Shaping a minibinder against a Bacteroidota response regulator

Target sequence: MTMYEQTIGCFFKSILIIDDDHELLCSLRDLLVSEGYTVDTASNGREGMEKQMAKPFDLIITDIVMPEEDGLEVIMEVRSANPDTKVIAISGGGYFPSRDYLLMAKELGANLVLCKPFDSISFLSSVKRILNSIETI

Starting binder sequence: SEEERYREYMRILRKFLKLLRKMLEELGGDSDLKELLDRFLDLAKEFEEVPPEDREEVFERLMEVFLEAAAYYKREREARR

This is the structural model for those sequences.
């Protein structure tokens, strides 16, 4: 078994990105695609959950503050319906109330929380760590 | 600024309440979770009544109750799987 087989396993990982910031959404999608992941996107939690229910993803990356539906509801629904799907929650950094939202996301079952702004290297490292908890067979 | 902060607190409180009700619905009206929701509602009423200088302290207690409810919900969801 070789390094290429581990890389191929990475290519079979699917990621859903849920964020209403179109520019960020496209930037993160392009970054993850360049790393070999299969990536889909949604601009809100409702669209995201429709896609997740149709075909469960290995990882959901969701912004937790969105106008109508938000990532907190996504986290709750995913933990209930698809417990094997990993969740990274993203929120704006700084002062009240972003810290409170991150605490809620973690307690509701997000596997990792990230505070904006974050750099590409840190973001990719977090994605790889969450997805590459490889069980030895 | 203080008016803006109050509106932000109220937005968050409404979100907490929506999530707590969803947790309770998912657990089929669980009595322990309902007790936490009732405590949350009592504190929310207090929050609307206190002067601005006391709002942060009451909000912190609301956050604590929410986090307790979320932790309970997570454990019960896992146990019912």

The target was a response regulator from Bacteroidota, possibly a single domain of it, and the binder was a helical protein of 81 residues. Binder helix 1 lay across target Asp70, Leu72, Glu73, Met76 and Glu77, and also reached Phe96 and Tyr101. Binder helix 3 met target Asp100, Leu103 and Met104, with its far end near Arg79 and Ser80. The site thus mixed hydrophobic patches with acidic side chains.

All structures, and all verdicts on whether binding rose, fell or held steady, came from computation rather than measurement. Each design was built on the best one so far, called the reference, and compared with it. Swaps always name binder residues.

Design 1 combined Tyr9→Leu, Arg11→Lys and Leu19→Asp, and the predicted effect was strongly negative. No reliable bound arrangement emerged. Binder Tyr9 had rested on target Phe96, and Leu19 on target Leu72 and Glu73. A carboxylate placed between a leucine and a glutamate was a plausible culprit, though it was not tested alone.

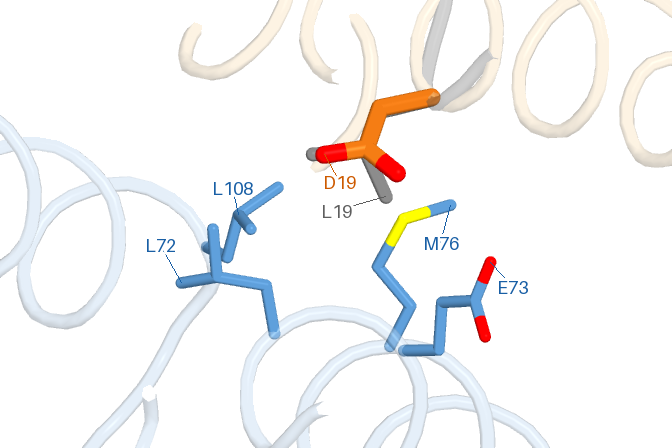
Leu19→Asp, laid onto the earlier pose, near target Leu72, Glu73, Met76 and Leu108, with the old side chain gray, the new one orange and target residues blue. In every panel, a dashed line is a polar contact in that particular model; the discussion ignores those that don't recur across predictions.

Design 2, with Lys18→Arg, Phe66→Tyr and Leu67→Glu, was heavily disfavored by the calculation. Again the binder could not be placed with confidence. Its Phe66 and Leu67 had covered target Met104, with Leu67 also touching Leu103, so the added polarity may have spoiled a hydrophobic patch.

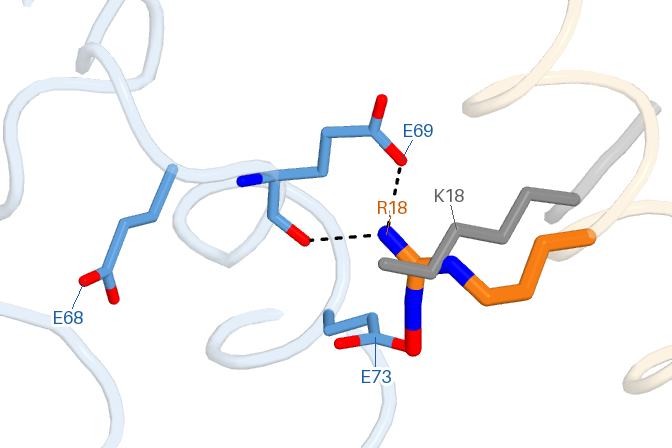
Lys18→Arg near target Glu68, Glu69 and Glu73.

Design 3 paired Glu8→Arg with Lys18→Arg and was predicted to be tolerated, leaving the reference unchanged. Binder Arg8 lay against target Phe96 as the glutamate had. Arg18 kept the salt bridge to target Glu73 and also reached Glu69. This suggested that the helix 3 swaps had been the trouble in design 2.

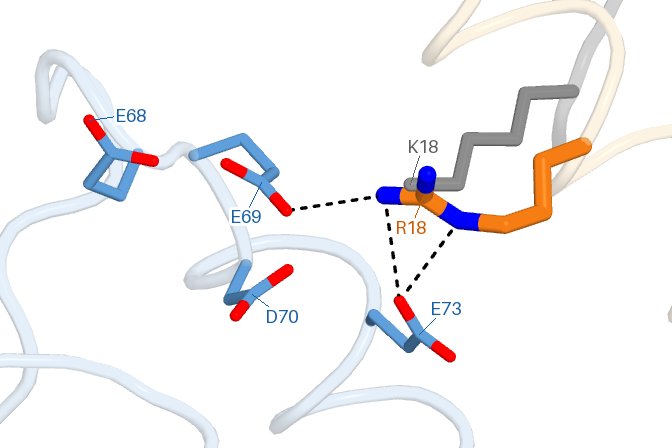
Lys18→Arg beside target Glu68, Glu69, Asp70 and Glu73.

Design 4 carried Glu26→Thr and Arg77→Ile, with a neutral predicted effect, and was not kept. The shorter side chains gave up a hydrogen bond to target Ser80 and most of the packing on Arg79 and Ser80. That edge of the site apparently contributed little.

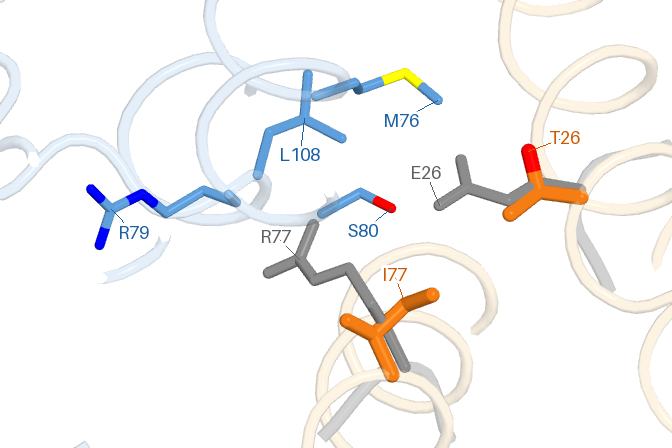
Arg77→Ile and Glu26→Thr near target Met76, Arg79 and Ser80.

Design 5, with Glu26→Lys and Met63→Glu, outperformed the starting binder in silico and became the reference. Binder Lys26 kept the hydrogen bond to target Ser80, lay against Met76 and formed a salt bridge with Glu77, so a negative charge near an acid had become a complementary one. On helix 3, Glu63 still touched target Met104 and gained a hydrogen bond to Ser98. Either swap could have supplied the benefit.

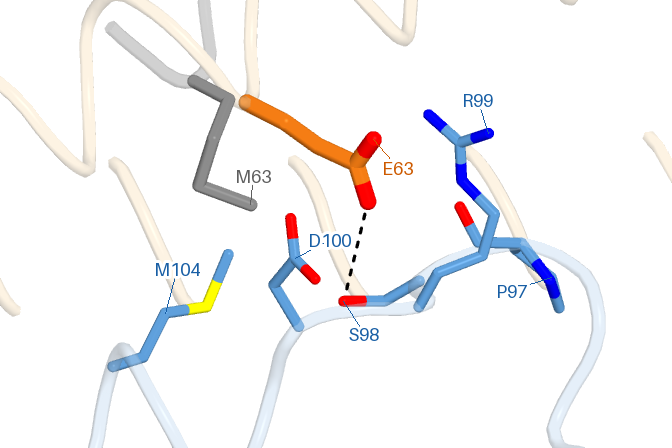
Met63→Glu near target Ser98, Asp100 and Met104.

Design 6 introduced Arg11→Tyr and Glu63→Ser, and it underperformed in silico. Binder Tyr11 hydrogen-bonded to the backbone of target Met66, where the arginine had used Pro67. Ser63, probably too short, lost the bond to target Ser98 and only grazed Asp100 and Met104.

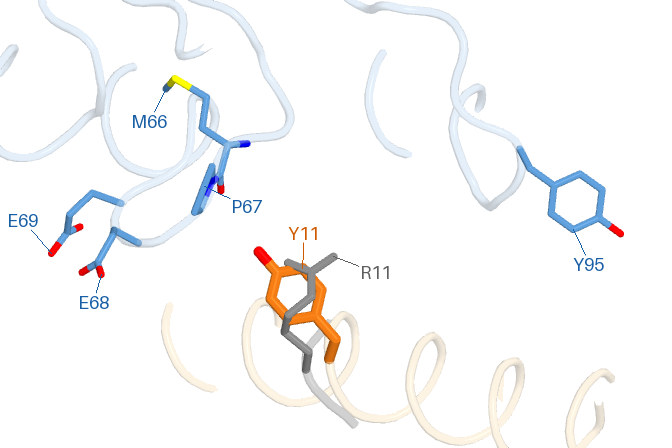
Arg11→Tyr beside target Met66, Pro67 and Glu68.

Design 7 brought Glu64→Arg, Ala70→Val and Ala71→Lys to helix 3, and the calculation found it about level with the reference, which stayed. Binder Val70 and Lys71 packed on target Glu107, the valine also meeting Leu108, while position 64 still had no lasting partner. Losing the bond from binder Lys26 to target Ser80 and the packing of binder Glu63 on target Met104 may have offset these gains.

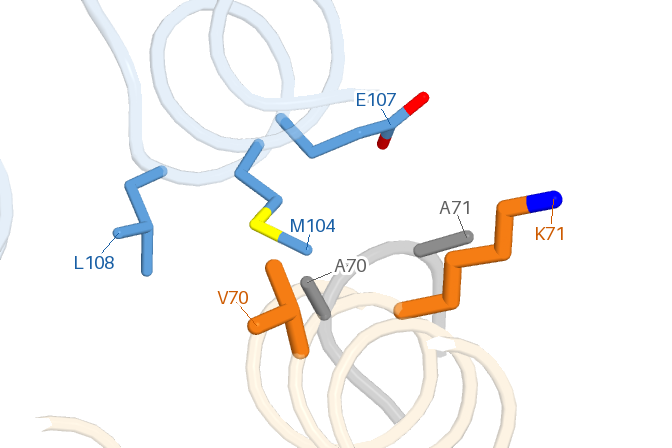
Ala70→Val and Ala71→Lys near target Met104, Glu107 and Leu108.

Design 8, with Phe16→Leu, Lys18→Arg and Arg77→Met, was predicted to make no real difference and was set aside. Binder Leu16 still covered target Met104, and Arg18 still paired with target Glu73. Met77 traded contacts with target Arg79 and the Leu108 backbone for packing on Ser80, another sign of a forgiving edge.

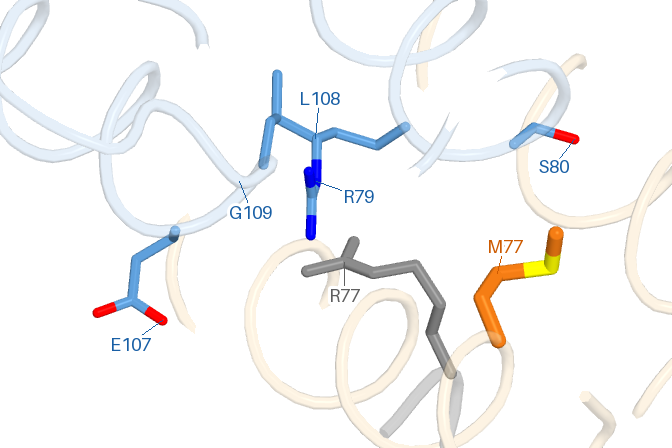
Arg77→Met near target Arg79, Ser80 and Leu108.

Design 9 joined Glu8→Arg, Lys18→Arg and Ala70→Val, and the predicted effect was negative. Each swap had appeared in a neutral design before. The salt bridge to target Glu73 survived and binder Val70 packed on target Glu107 and Leu108, although binder Lys26 lost its bond to target Ser80 and binder Lys74 its packing on Glu107. The contacts did not clearly explain the decline.

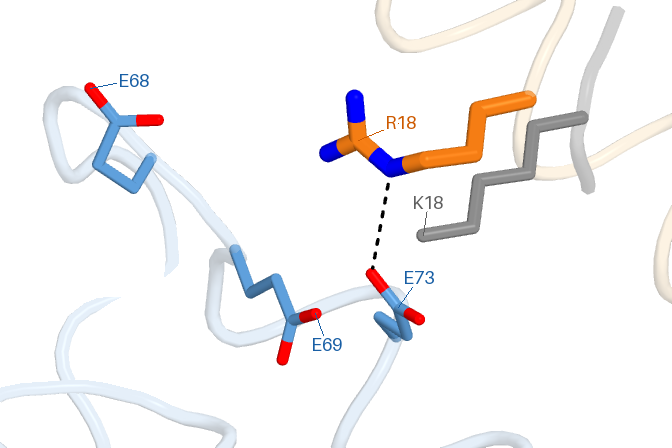
Lys18→Arg with target Glu68, Glu69 and Glu73.

Design 10 made the swaps Lys15→Tyr, Lys26→Arg and Ala70→Pro, which were predicted to be severely damaging. Binder Tyr15 found new packing and backbone hydrogen bonds around target Leu72 but gave up a salt bridge to Asp70, while Arg26 stayed paired with target Glu77. Proline lacks the backbone NH that a helix needs and may have distorted helix 3. Binder Phe16 also came away from target Met104.

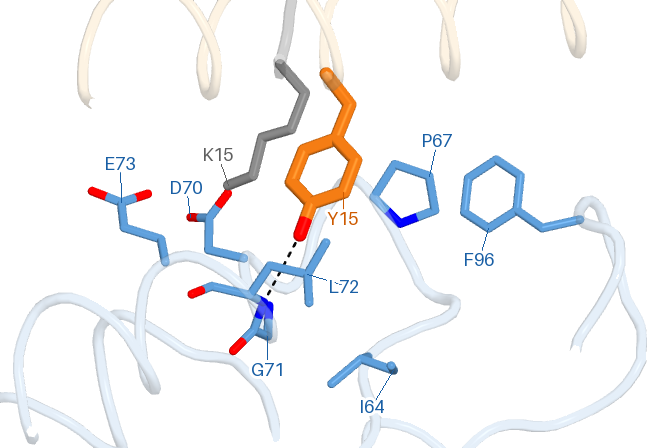
Lys15→Tyr among target Pro67, Asp70, Gly71 and Leu72.

Design 11, with Arg5→Tyr, Met23→Leu and Glu63→Leu, was disfavored by the calculation. Binder Leu23 sat more closely on target Met76 and Leu108, but Tyr5 lost the contact with target Phe96. Leu63, having no polar group on its side chain, could not keep the hydrogen bond to target Ser98.

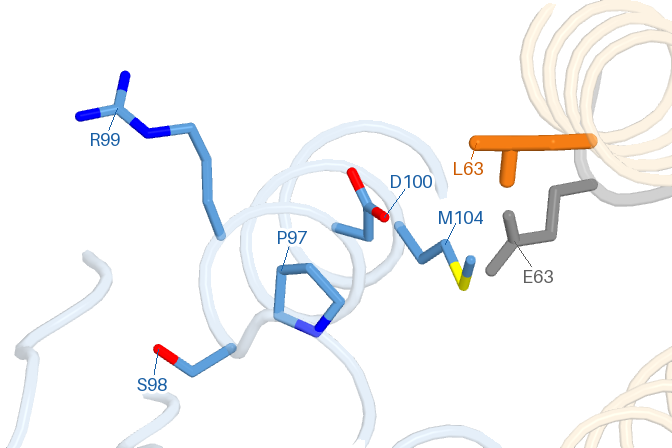
Glu63→Leu near target Ser98, Asp100 and Met104.

Design 12 combined Glu8→Asp, Phe16→Leu and Ala71→Arg, and it was predicted to be advantageous, becoming the new reference. Binder Asp8 had no stable partner, and Leu16 took over the packing on target Met104. Arg71 formed a salt bridge with target Glu107, which the alanine had hardly reached. That pairing was the likeliest source of the gain, although no design isolated it.

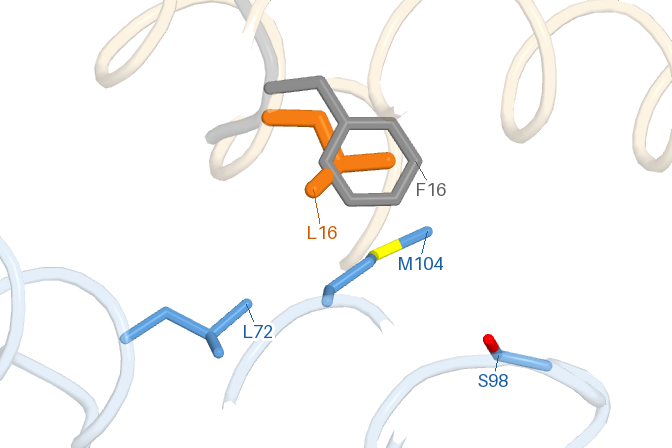
Phe16→Leu near target Leu72, Ser98 and Met104.

Design 13 carried Leu16→Lys, Glu63→Asp and Arg71→Asn, and it underperformed in silico. Binder Lys16 put a charge against target Met104, and Asn71 lost the salt bridge to target Glu107. The shorter Asp63 no longer bonded to target Ser98, yet stayed near the like charge of Asp100. The binder shifted, and its Leu67 left target Leu103 and Met104.

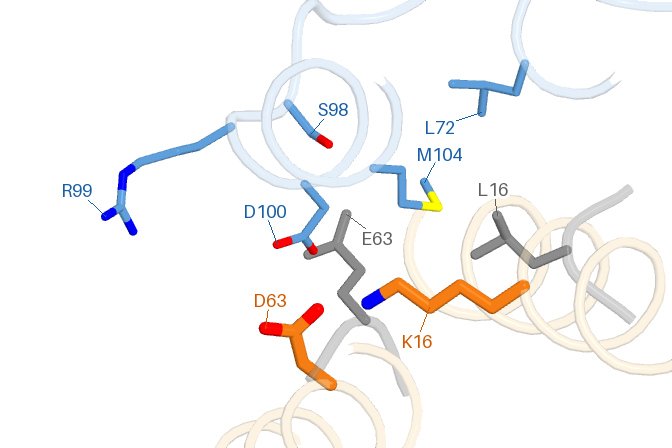
Glu63→Asp and Leu16→Lys near target Ser98, Asp100 and Met104.

For design 14, Tyr9→Trp with Met23→Phe, the predicted effect was negative. Binder Trp9 packed more closely on target Pro97, and Phe23 touched target Leu108 as well as Met76. The larger rings added contact, so the loss had no evident explanation at the interface.

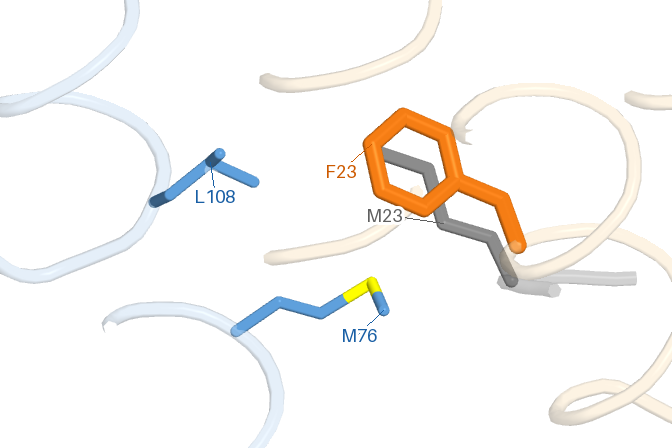
Met23→Phe against target Met76 and Leu108.

Design 15, with Ile12→Met and Phe66→Ala, was favored by the calculation and replaced the reference. Binder Met12, longer and unbranched, kept target Phe96 and Tyr101 and also reached Val65. Ala66 still touched target Met104, while binder Asp8 and Tyr9 settled onto target Phe96. A flexible chain on helix 1 and less bulk on helix 3 may together have improved the fit.

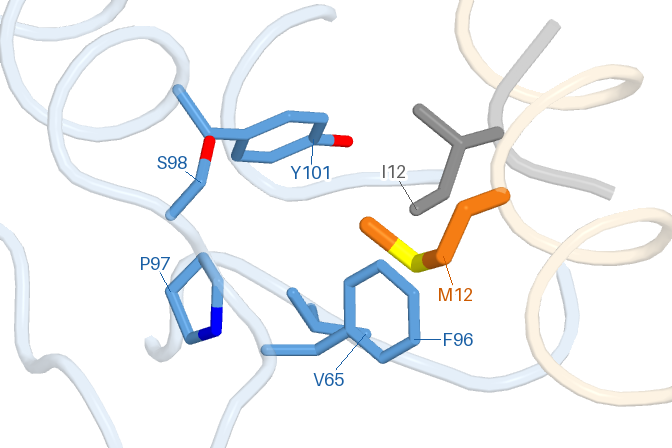
Ile12→Met among target Val65, Phe96 and Tyr101.

Design 16 introduced Lys22→Trp, Glu63→Gln and Lys74→Arg, and it fell far below the reference in silico. Binder Gln63 kept the bond to target Ser98, and Arg74 the salt bridge to target Glu107. Trp22 remained on target Met76 but could not pair with Glu77, making it a reasonable suspect. Binder Met12 and Lys15 also lost their hold on the target loop from Val65 to Pro67.

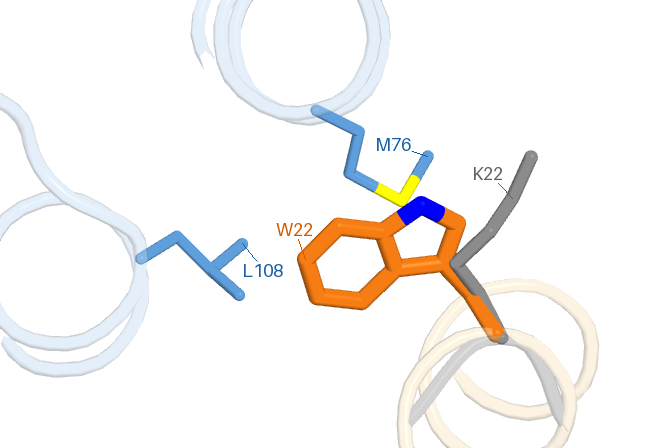
Lys22→Trp near target Met76 and Leu108, with the old binder laid onto the new pose.

Design 17, Val58→Ile with Leu62→Ile, was predicted to be tolerated but was not adopted. Neither helix 3 position had a lasting contact with the target before or after, consistent with these conservative swaps mattering little.

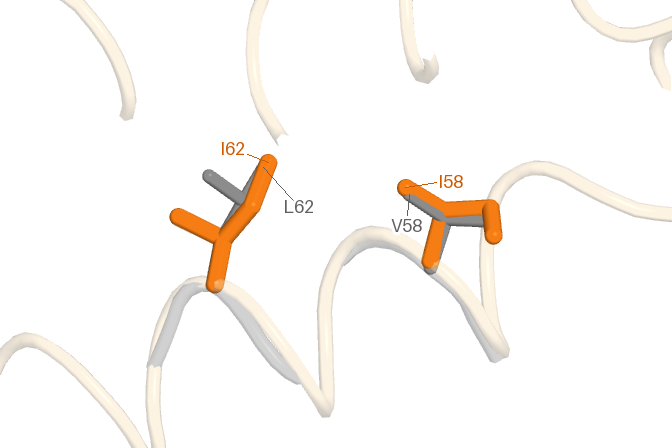
Val58→Ile and Leu62→Ile, with no target residue close enough to be drawn.

Design 18 combined Lys15→Leu, Leu67→Asn and Arg77→Trp, and the calculation strongly disfavored it. Binder Leu15 could not make the lysine's hydrogen bonds to the backbone of target Met66 and Pro67. The polar Asn67 only brushed target Leu103 and Met104, and Trp77 moved from the target Leu108 backbone to Ser80. Since position 77 had accepted other swaps, the first two seemed more likely responsible.

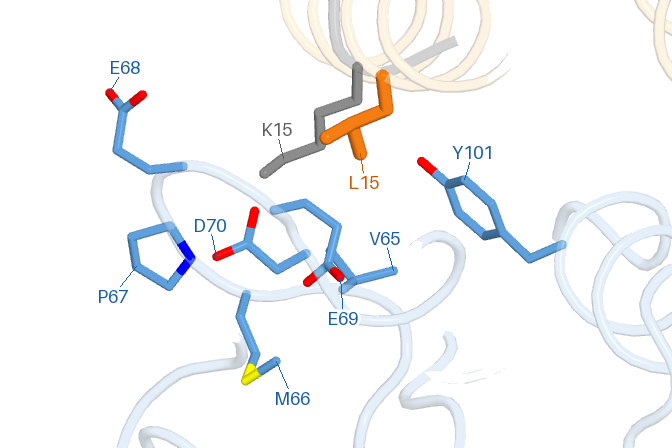
Lys15→Leu beside target Met66, Pro67 and Asp70.

Design 19, with Glu63→Tyr and Ala66→Phe, was predicted to be highly damaging. Binder Tyr63 exchanged the bond to target Ser98 for one to the Asp100 backbone, and both rings lay on target Met104. Binder Met12 again lost target Val65. Phe66 had been present in earlier references, so the tyrosine, or crowding between the rings, was the more probable cause.

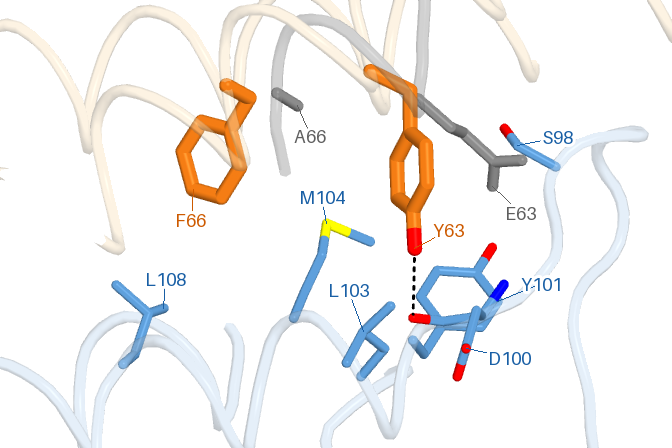
Glu63→Tyr and Ala66→Phe near target Ser98, Asp100 and Met104.

Design 15 was the best overall. It carried Glu8→Asp, Ile12→Met, Phe16→Leu, Glu26→Lys, Met63→Glu, Phe66→Ala and Ala71→Arg, and it far outperformed the starting binder in silico, with a confidently predicted interface.

Final binder sequence: SEEERYRDYMRMLRKLLKLLRKMLEKLGGDSDLKELLDRFLDLAKEFEEVPPEDREEVFERLEEVALEAARYYKREREARR

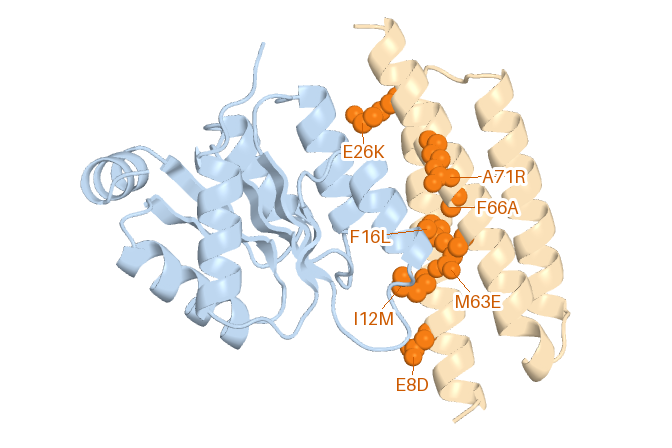
The final complex, with the target pale blue, the binder pale orange and side chains that differ from the start as orange spheres.

The predictions favored a hydrophobic center of moderate bulk. Binder Met12 fitted among target Val65, Phe96 and Tyr101, binder Leu16, Ala66 and Leu67 covered target Met104, and binder Leu19 spanned target Leu72, Met76 and Leu108. Around that center they favored long, positive side chains: binder position 18 facing target Glu73, positions 22 and 26 facing Glu77, and positions 71 and 74 facing Glu107. Binder Lys15 bonded to the target's loop backbone, and Glu63 to target Ser98. Every design that replaced Glu63 fared worse, even with glutamine preserving that bond, though other swaps always came along.

The calculations disfavored designs with charged or polar residues at binder positions 16, 19 or 67, proline within helix 3, or new large rings at positions 9, 15, 22, 23 or 63, whereas positions 58, 62 and 64 accepted the changes tried. Because swaps always came in groups, these preferences remained inferences, and extra contact alone was no guarantee of better predicted binding.